# Side-chain changes in an antibody Fv against UPF0235 protein DCR14_18880

The target was the UPF0235 protein DCR14_18880 from Acidimicrobiales, possibly a single domain of it.

Target sequence: MGSTLGPIVVADGANCRVRVRVQPGARRSEVMGVHGDELRVRIASPPVDGRANDALCAFLASVLGVKSREVEVVGGHVSRSKVLRVGASVERVCASLASWIGPDGRSGR

Starting Fv: VH: QVQLQQSGPGLVKPSGTLSLTCAVSGASSKIPYRLSWVRQSPGRGLEWIGGIRNNGRTFYSPSLKSRVTMSVDQPKNQFSLHLTSVTAADTAVYYCARREGIYDYWGQGTLVTVSS VL: DIQLTQSPSSLSVSVGDRVTITCRASQAIDFFLAWYQQKPGKAPKLLLYATSSLASGVPSRFSGSGSGTDFTLTISSLQPEDFATYYCQHLYYRWFFGGGTKVEIK

Backbone model:
Amino acid sequence: MGSTLGPIVVADGANCRVRVRVQPGARRSEVMGVHGDELRVRIASPPVDGRANDALCAFLASVLGVKSREVEVVGGHVSRSKVLRVGASVERVCASLASWIGPDGRSGR
Amino acid sequence: QVQLQQSGPGLVKPSGTLSLTCAVSGASSKIPYRLSWVRQSPGRGLEWIGGIRNNGRTFYSPSLKSRVTMSVDQPKNQFSLHLTSVTAADTAVYYCARREGIYDYWGQGTLVTVSS
Amino acid sequence: DIQLTQSPSSLSVSVGDRVTITCRASQAIDFFLAWYQQKPGKAPKLLLYATSSLASGVPSRFSGSGSGTDFTLTISSLQPEDFATYYCQHLYYRWFFGGGTKVEIK
Repeated sequence: MGSTLGPIVVADGANCRVRVRVQPGARRSEVMGVHGDELRVRIASPPVDGRANDALCAFLASVLGVKSREVEVVGGHVSRSKVLRVGASVERVCASLASWIGPDGRSGR
Repeated sequence: QVQLQQSGPGLVKPSGTLSLTCAVSGASSKIPYRLSWVRQSPGRGLEWIGGIRNNGRTFYSPSLKSRVTMSVDQPKNQFSLHLTSVTAADTAVYYCARREGIYDYWGQGTLVTVSS
Repeated sequence: DIQLTQSPSSLSVSVGDRVTITCRASQAIDFFLAWYQQKPGKAPKLLLYATSSLASGVPSRFSGSGSGTDFTLTISSLQPEDFATYYCQHLYYRWFFGGGTKVEIK
């Protein structure tokens, strides 16, 4: 597993869980990088709990190349720090995210 | 569905500028993605030139960084590559590609010859 | 920078043969390795990503393994459509390609 993503993407059987910190109310959805044990993501959605969670799952499904139903919030529904279940292996998810994150954990220098 | 269509001149004079475009169709401009440029010379393998997100952020190969510029016209999903001060060593087939995770879309390739 | 060294540079093989191609990285890259097939006049086509994950539509006779610095592409029983050049790639935010392995008919 890549050193940058190791604590962020954790096995959950054949699938995985992803720790995410969400900034809602952005002009556009964007992977911002890593900080600590969380993937930082901006989401283009009003800061309304239900809509932000739906927008987050749809956005990450697009980034990961999986169907929207394969991404769901399983922890932190009303928190900016969330846990997502993703219907794909750790290796597949890490490989998809790796091209977005630089060697220092920042998105696109 | 997603298609990458390349265009640009196939002949460039030494010390000139190589300029290519890649038009991306079938992809939403609201969903972030990365487009990369790769070249391949006869008898040599593939060489990554750099990449650009559809929001304009660039990542250049360190060996080419001083000579390369990439840009995007976001409304048109149209990406440009410029490589300055070209020599015969820059003769290659140039590809644009969207290659992230499971995504594997490539342009048709453009042979660019640097010749006096 | 990361250097990827493929071995062998070419192979002469027959239909039905088991083919093994290796890719060695100058430093550890873990599972961030992809394999491509390229036929003359065509763009490369993704075969495997994340070392061992098959791309969509790729037949199960293709497999990948490895970790750290040493990686292998295997074709369990070569088919006529498999004669091509194969490249490994470190797929991260910067890309590094191997020099290629040409698989030719014997």

All structures and outcomes here were computed, and none was confirmed by experiment. Numbering runs sequentially along each chain. Antibody residues carry VH or VL, and unprefixed residues belong to the target.

In the starting design, VL lay along the target helix bearing Glu91, Ala95 and Ala98. VH CDR-H1 met Phe59 and Ser62 on another helix, while CDR-H2 formed salt bridges with the strand residue Glu30. Each variant was compared with its parent, the best design up to that point.

## VH R53V and VL Y93H

VH Arg53, in CDR-H2, paired with Glu30, packed against Trp100 and hydrogen-bonded to its backbone. VL Tyr93, in CDR-L3, rested on Ile101, Gly102 and Pro103. The variant ranked worse and had no reliable pose. Lost charge or reduced ring packing could each have been responsible.

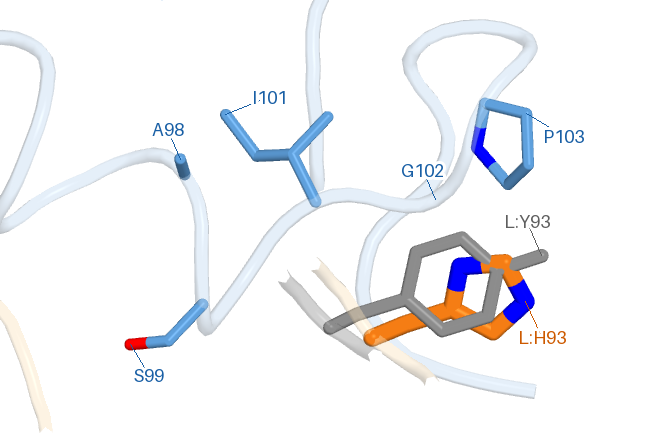
VL Y93H near Ile101, Gly102 and Pro103, with the old side chain gray, the new one orange and target residues blue. The close-ups each come from a single predicted structure, whose polar contacts are dashed; the text follows the consensus of the predictions, so the two can differ.

## VH R53L

Here the arginine contacting Glu30 and Trp100 was replaced alone. The result ranked far worse, with no dependable placement. Leucine, like valine, offers neither a salt bridge nor a side-chain hydrogen bond, suggesting that this site needed a long polar residue.

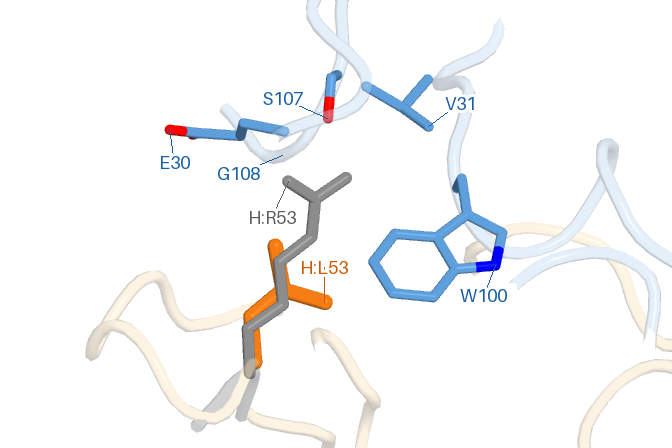
VH R53L near Glu30 and Trp100, with the variant laid onto the parent's pose.

## VL A50T

VL Ala50, in CDR-L2, packed against Glu91. Threonine ranked worse, and the binding arrangement became uncertain. Its branched side chain may have crowded the helix.

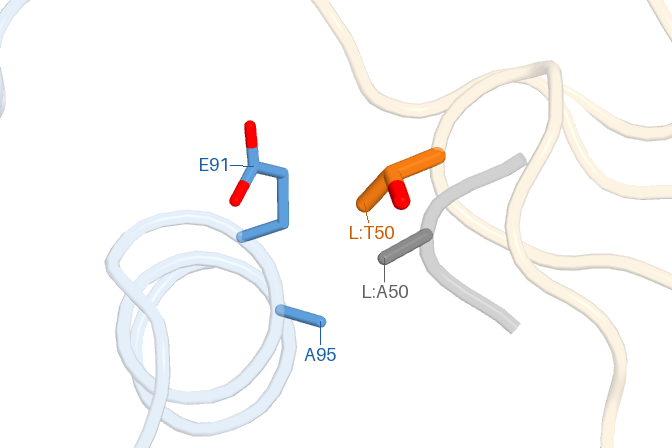
VL A50T beside Glu91 and Ala95.

## VL F32W

VL Phe32, in CDR-L1, covered Cys94, Ala95 and Ala98. This variant ranked worse and could not be docked with confidence. These small residues offer a nonpolar surface that probably accommodated a phenyl ring more readily than the larger indole.

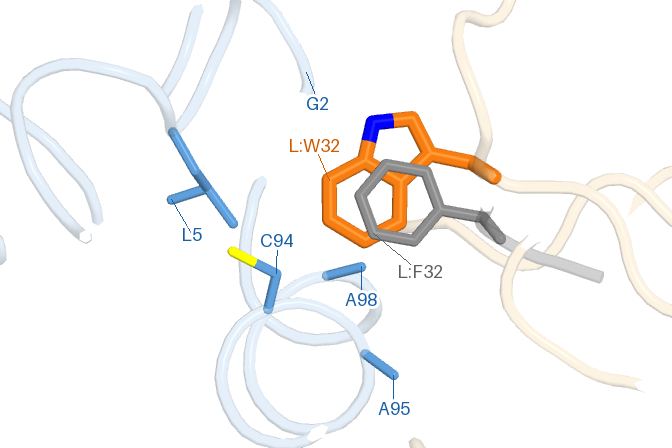
VL F32W beside Cys94, Ala95 and Ala98.

## VH Y33E and VL A50P

VH Tyr33, in CDR-H1, only grazed Trp100, and VL Ala50 lay against Glu91. Together the changes ranked worse, leaving no trustworthy pose. Proline, like threonine, may have fitted poorly in alanine's space, although the added VH charge could also have mattered.

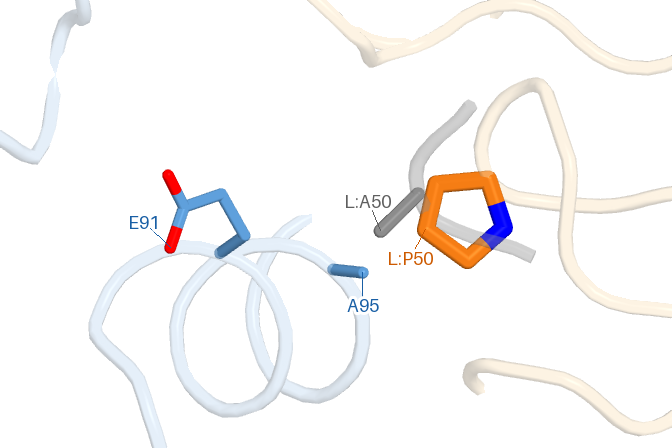
VL A50P beside Glu91 and Ala95.

## VL Y49R

The framework residue VL Tyr49 packed against Arg92. Arginine ranked worse, and its contacts could not be established. The change plausibly traded useful ring packing for repulsion between positive charges.

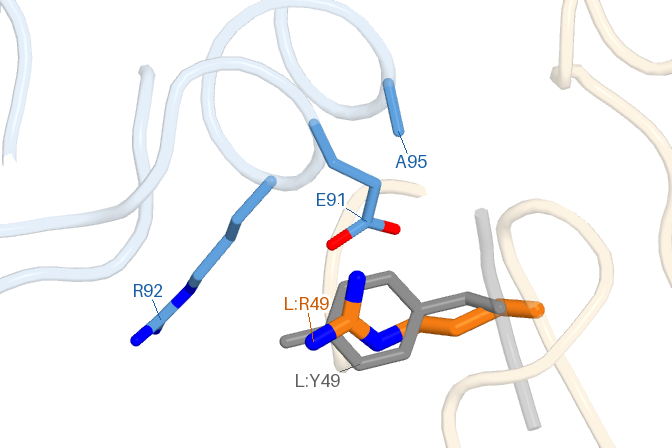
VL Y49R near Glu91, Arg92 and Ala95.

## VH I31D and VL D30N

VH Ile31, in CDR-H1, leaned on Ser62, while VL Asp30, in CDR-L1, brushed Met1 and Gly2. The pair ranked worse, without a convincing pose. Putting a charge at a packing position may have been costly, but neither change was tested alone.

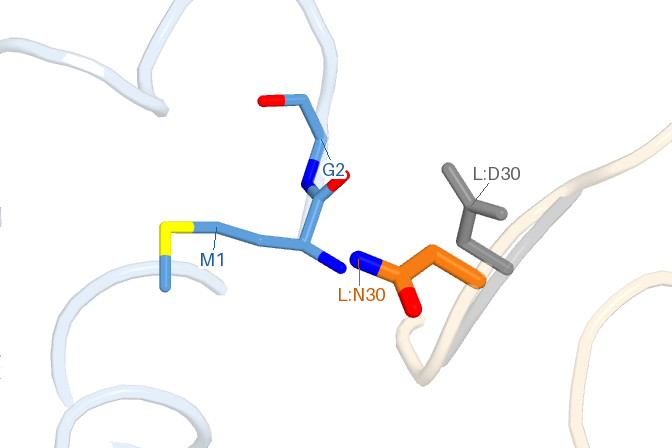
VL D30N near Met1 and Gly2, with the variant laid onto the parent's pose.

## VH I102L and VL F31L

VH Ile102, in CDR-H3, contacted Gly65 and Arg92, and VL Phe31, in CDR-L1, contacted Glu91 and Cys94. This variant ranked better and became the parent.

VH Leu102 packed on Arg92 and Ala95, whereas VL Leu31 made no lasting contact. Elsewhere, VH Pro32 gained Val63 and VL Tyr92 lost Ala98. Leucine's more distant branch point may have suited the helix, though the credit belongs to the pair.

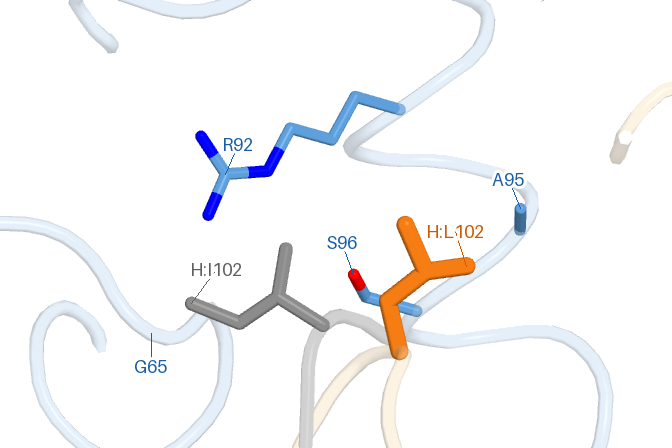
VH I102L near Gly65, Arg92 and Ala95.

## VH R57N and VL Y49M

In this parent, VH Arg57 of CDR-H2 had no persistent target contact, while VL Tyr49 spanned Glu91, Arg92 and Ala95. The variant ranked far worse, and its pose was unresolved. Both replacements of VL Tyr49 removed a ring, consistent with a preference for aromatic packing, but the VH change may have contributed.

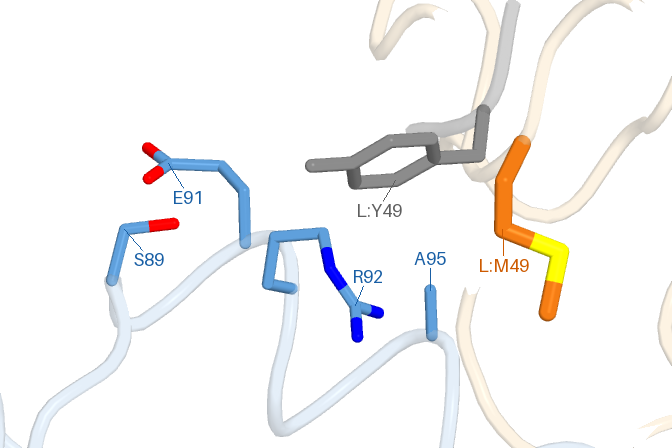
VL Y49M near Glu91, Arg92 and Ala95.

## VH N55D and VL L31I

VH Asn55, in CDR-H2, now only skimmed Arg28 and Glu30, and VL Leu31 had no regular partner. The combination ranked better, and both changes were kept.

The pose shifted. VH Asp55 packed against Arg28 and formed a salt bridge with it, while VL Ile31 lightly touched Met1. VH Arg57 regained its bridge to Glu30, despite approaching the like-charged Arg28. VH Pro32 exchanged packing on Val63 and Trp100 for a backbone hydrogen bond to Ser62. Charge complementarity probably helped, though it was not isolated.

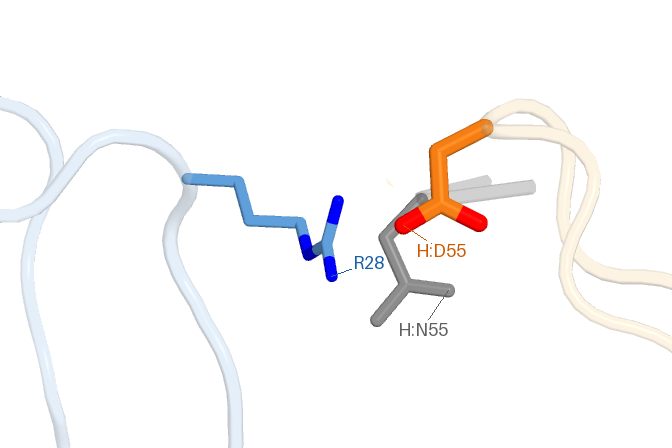
VH N55D beside Arg28, with the parent laid onto the new pose.

## VH F59R and VH R99K

VH Phe59, in CDR-H2, packed on Arg109, and VH Arg99, in CDR-H3, barely reached Ser99. These changes ranked worse.

VH Arg59 hydrogen-bonded to the Gly108 backbone, and VH Lys99 found no stable partner. The bond from VH Pro32 to Ser62 disappeared, as did VL Tyr93's backbone bond with Ala98 and packing on Trp100. The new hydrogen bond apparently could not offset these losses and the missing ring beside Arg109.

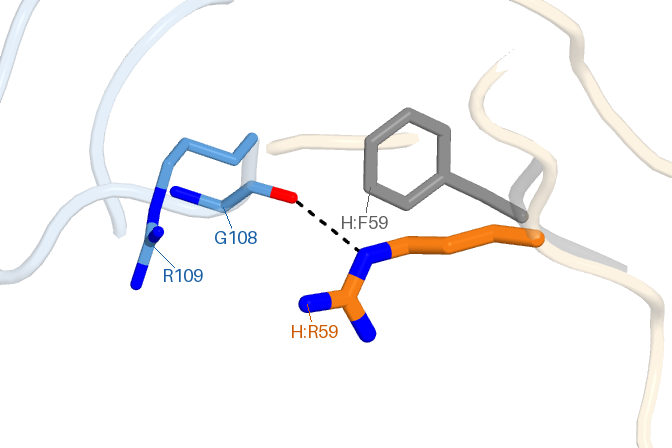
VH F59R near Gly108 and Arg109.

## VL R94L

VL Arg94, in CDR-L3, made no consistent target contact. Leucine ranked better and was carried forward.

VL Leu94 packed on Ser99. VH Arg34 gained a hydrogen bond to the Arg109 backbone, VH Trp48 packed against Arg109, and VL Tyr93 met Pro103. The VH Pro32 and VL Tyr93 contacts lost in the preceding variant vanished here too, so their loss alone did not explain that outcome. Removing a positive charge may have let Arg109 settle against the Fv.

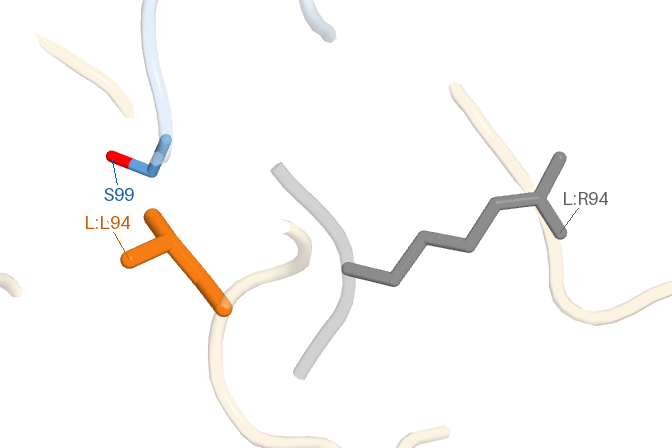
VL R94L beside Ser99, with the parent laid onto the new pose.

## VL Y93G

VL Tyr93 now packed against Pro103 and Arg109. With glycine, the design ranked far worse.

VL Gly93 scarcely touched Ala98, Ile101 and Gly102, and the pose moved. VL Leu91 gained packing on Ser99 and VL Tyr92 on Ile101, but VH Arg34 and VH Trp48 lost Arg109, and VH Gly101 lost its backbone bond with Val63. The tyrosine probably supported the target's tail, a role the smaller histidine may also have filled poorly.

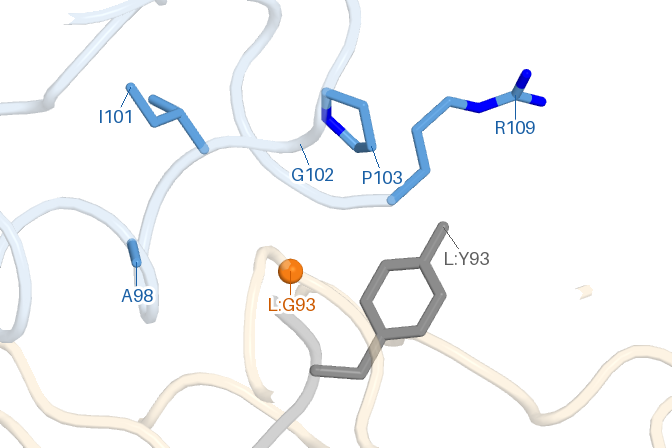
VL Y93G near Ile101, Gly102, Pro103 and Arg109.

## VL L91Y

VL Leu91, in CDR-L3, packed on Ala95 and shared a backbone hydrogen bond with Ser99. Tyrosine ranked far worse, and no credible pose emerged. Its ring was probably too large for so close an approach to the helix.

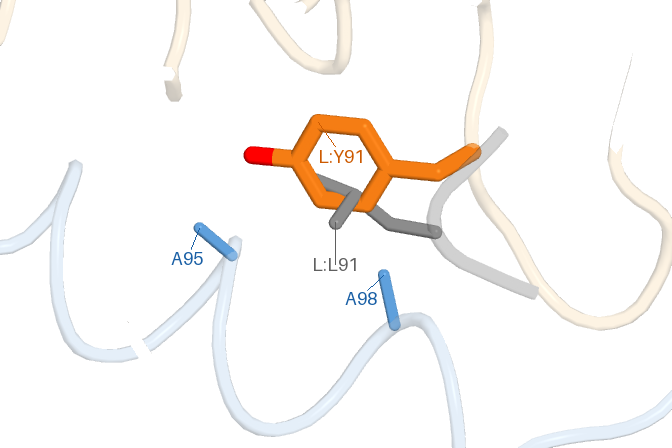
VL L91Y beside Ala95 and Ala98.

## VH R53L and VL D30E

VH Arg53 now hydrogen-bonded to the Ser29 backbone, while VL Asp30 packed on Ser3 and bonded to its backbone. The variant ranked far worse, with its placement in doubt. Because VH R53L had already been costly alone, the effect of the longer VL acid could not be judged.

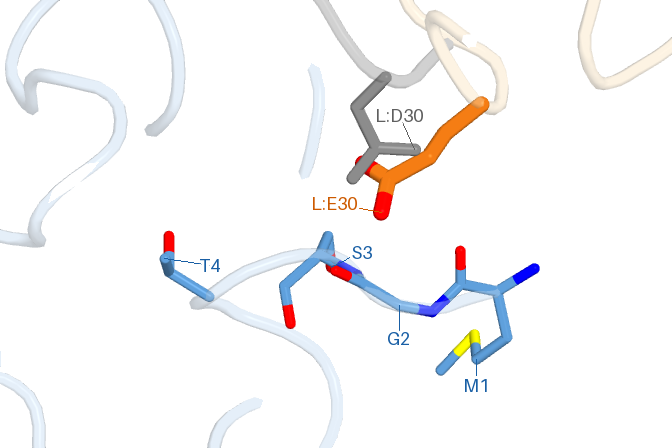
VL D30E near Met1, Gly2, Ser3 and Thr4.

## The resulting design

The best design carried VH N55D, VH I102L, VL F31I and VL R94L. It ranked far better than the start and had a confidently predicted interface.

Final Fv: VH: QVQLQQSGPGLVKPSGTLSLTCAVSGASSKIPYRLSWVRQSPGRGLEWIGGIRNDGRTFYSPSLKSRVTMSVDQPKNQFSLHLTSVTAADTAVYYCARREGLYDYWGQGTLVTVSS VL: DIQLTQSPSSLSVSVGDRVTITCRASQAIDIFLAWYQQKPGKAPKLLLYATSSLASGVPSRFSGSGSGTDFTLTISSLQPEDFATYYCQHLYYLWFFGGGTKVEIK

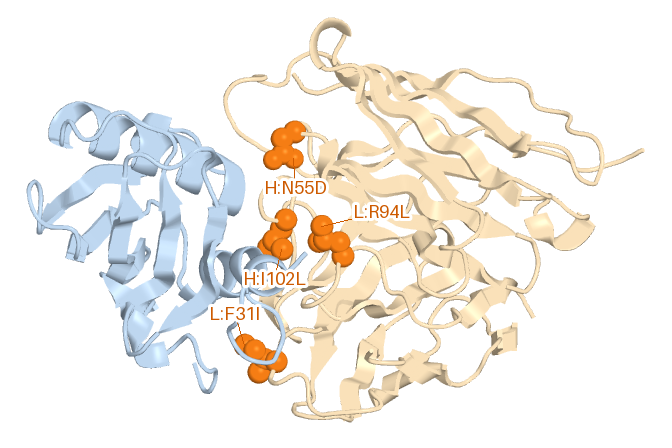
The final complex, with the target pale blue, the Fv pale orange and side chains differing from the start as orange spheres.

## What the predictions favor

Along the helix from Glu91 to Ser99, the predictions favor closely fitted packing: aromatic VL Phe32 and VL Tyr49, small VL Ala50, and leucines at VL 91, VL 94 and VH 102. Extra bulk at VL 32, VL 50 or VL 91 is best avoided.

Around Arg28, Ser29 and Glu30, they favor polar partners: VH Asp55 for Arg28, VH Arg53 for the Ser29 backbone and VH Arg57 for Glu30. Aliphatic replacements at VH 53 were consistently disfavored. Support for VH Asp55, VH Arg57 and VH Leu102 is less direct, since those positions were only changed in pairs.

At the target's tail, they favor aromatic cover for Pro103 and Arg109 from VL Tyr93, joined at Arg109 by VH Trp48 and VH Phe59. A binder should probably keep these rings and avoid positive side chains at VL 49, VL 94 and VH 59, near the target's own arginines.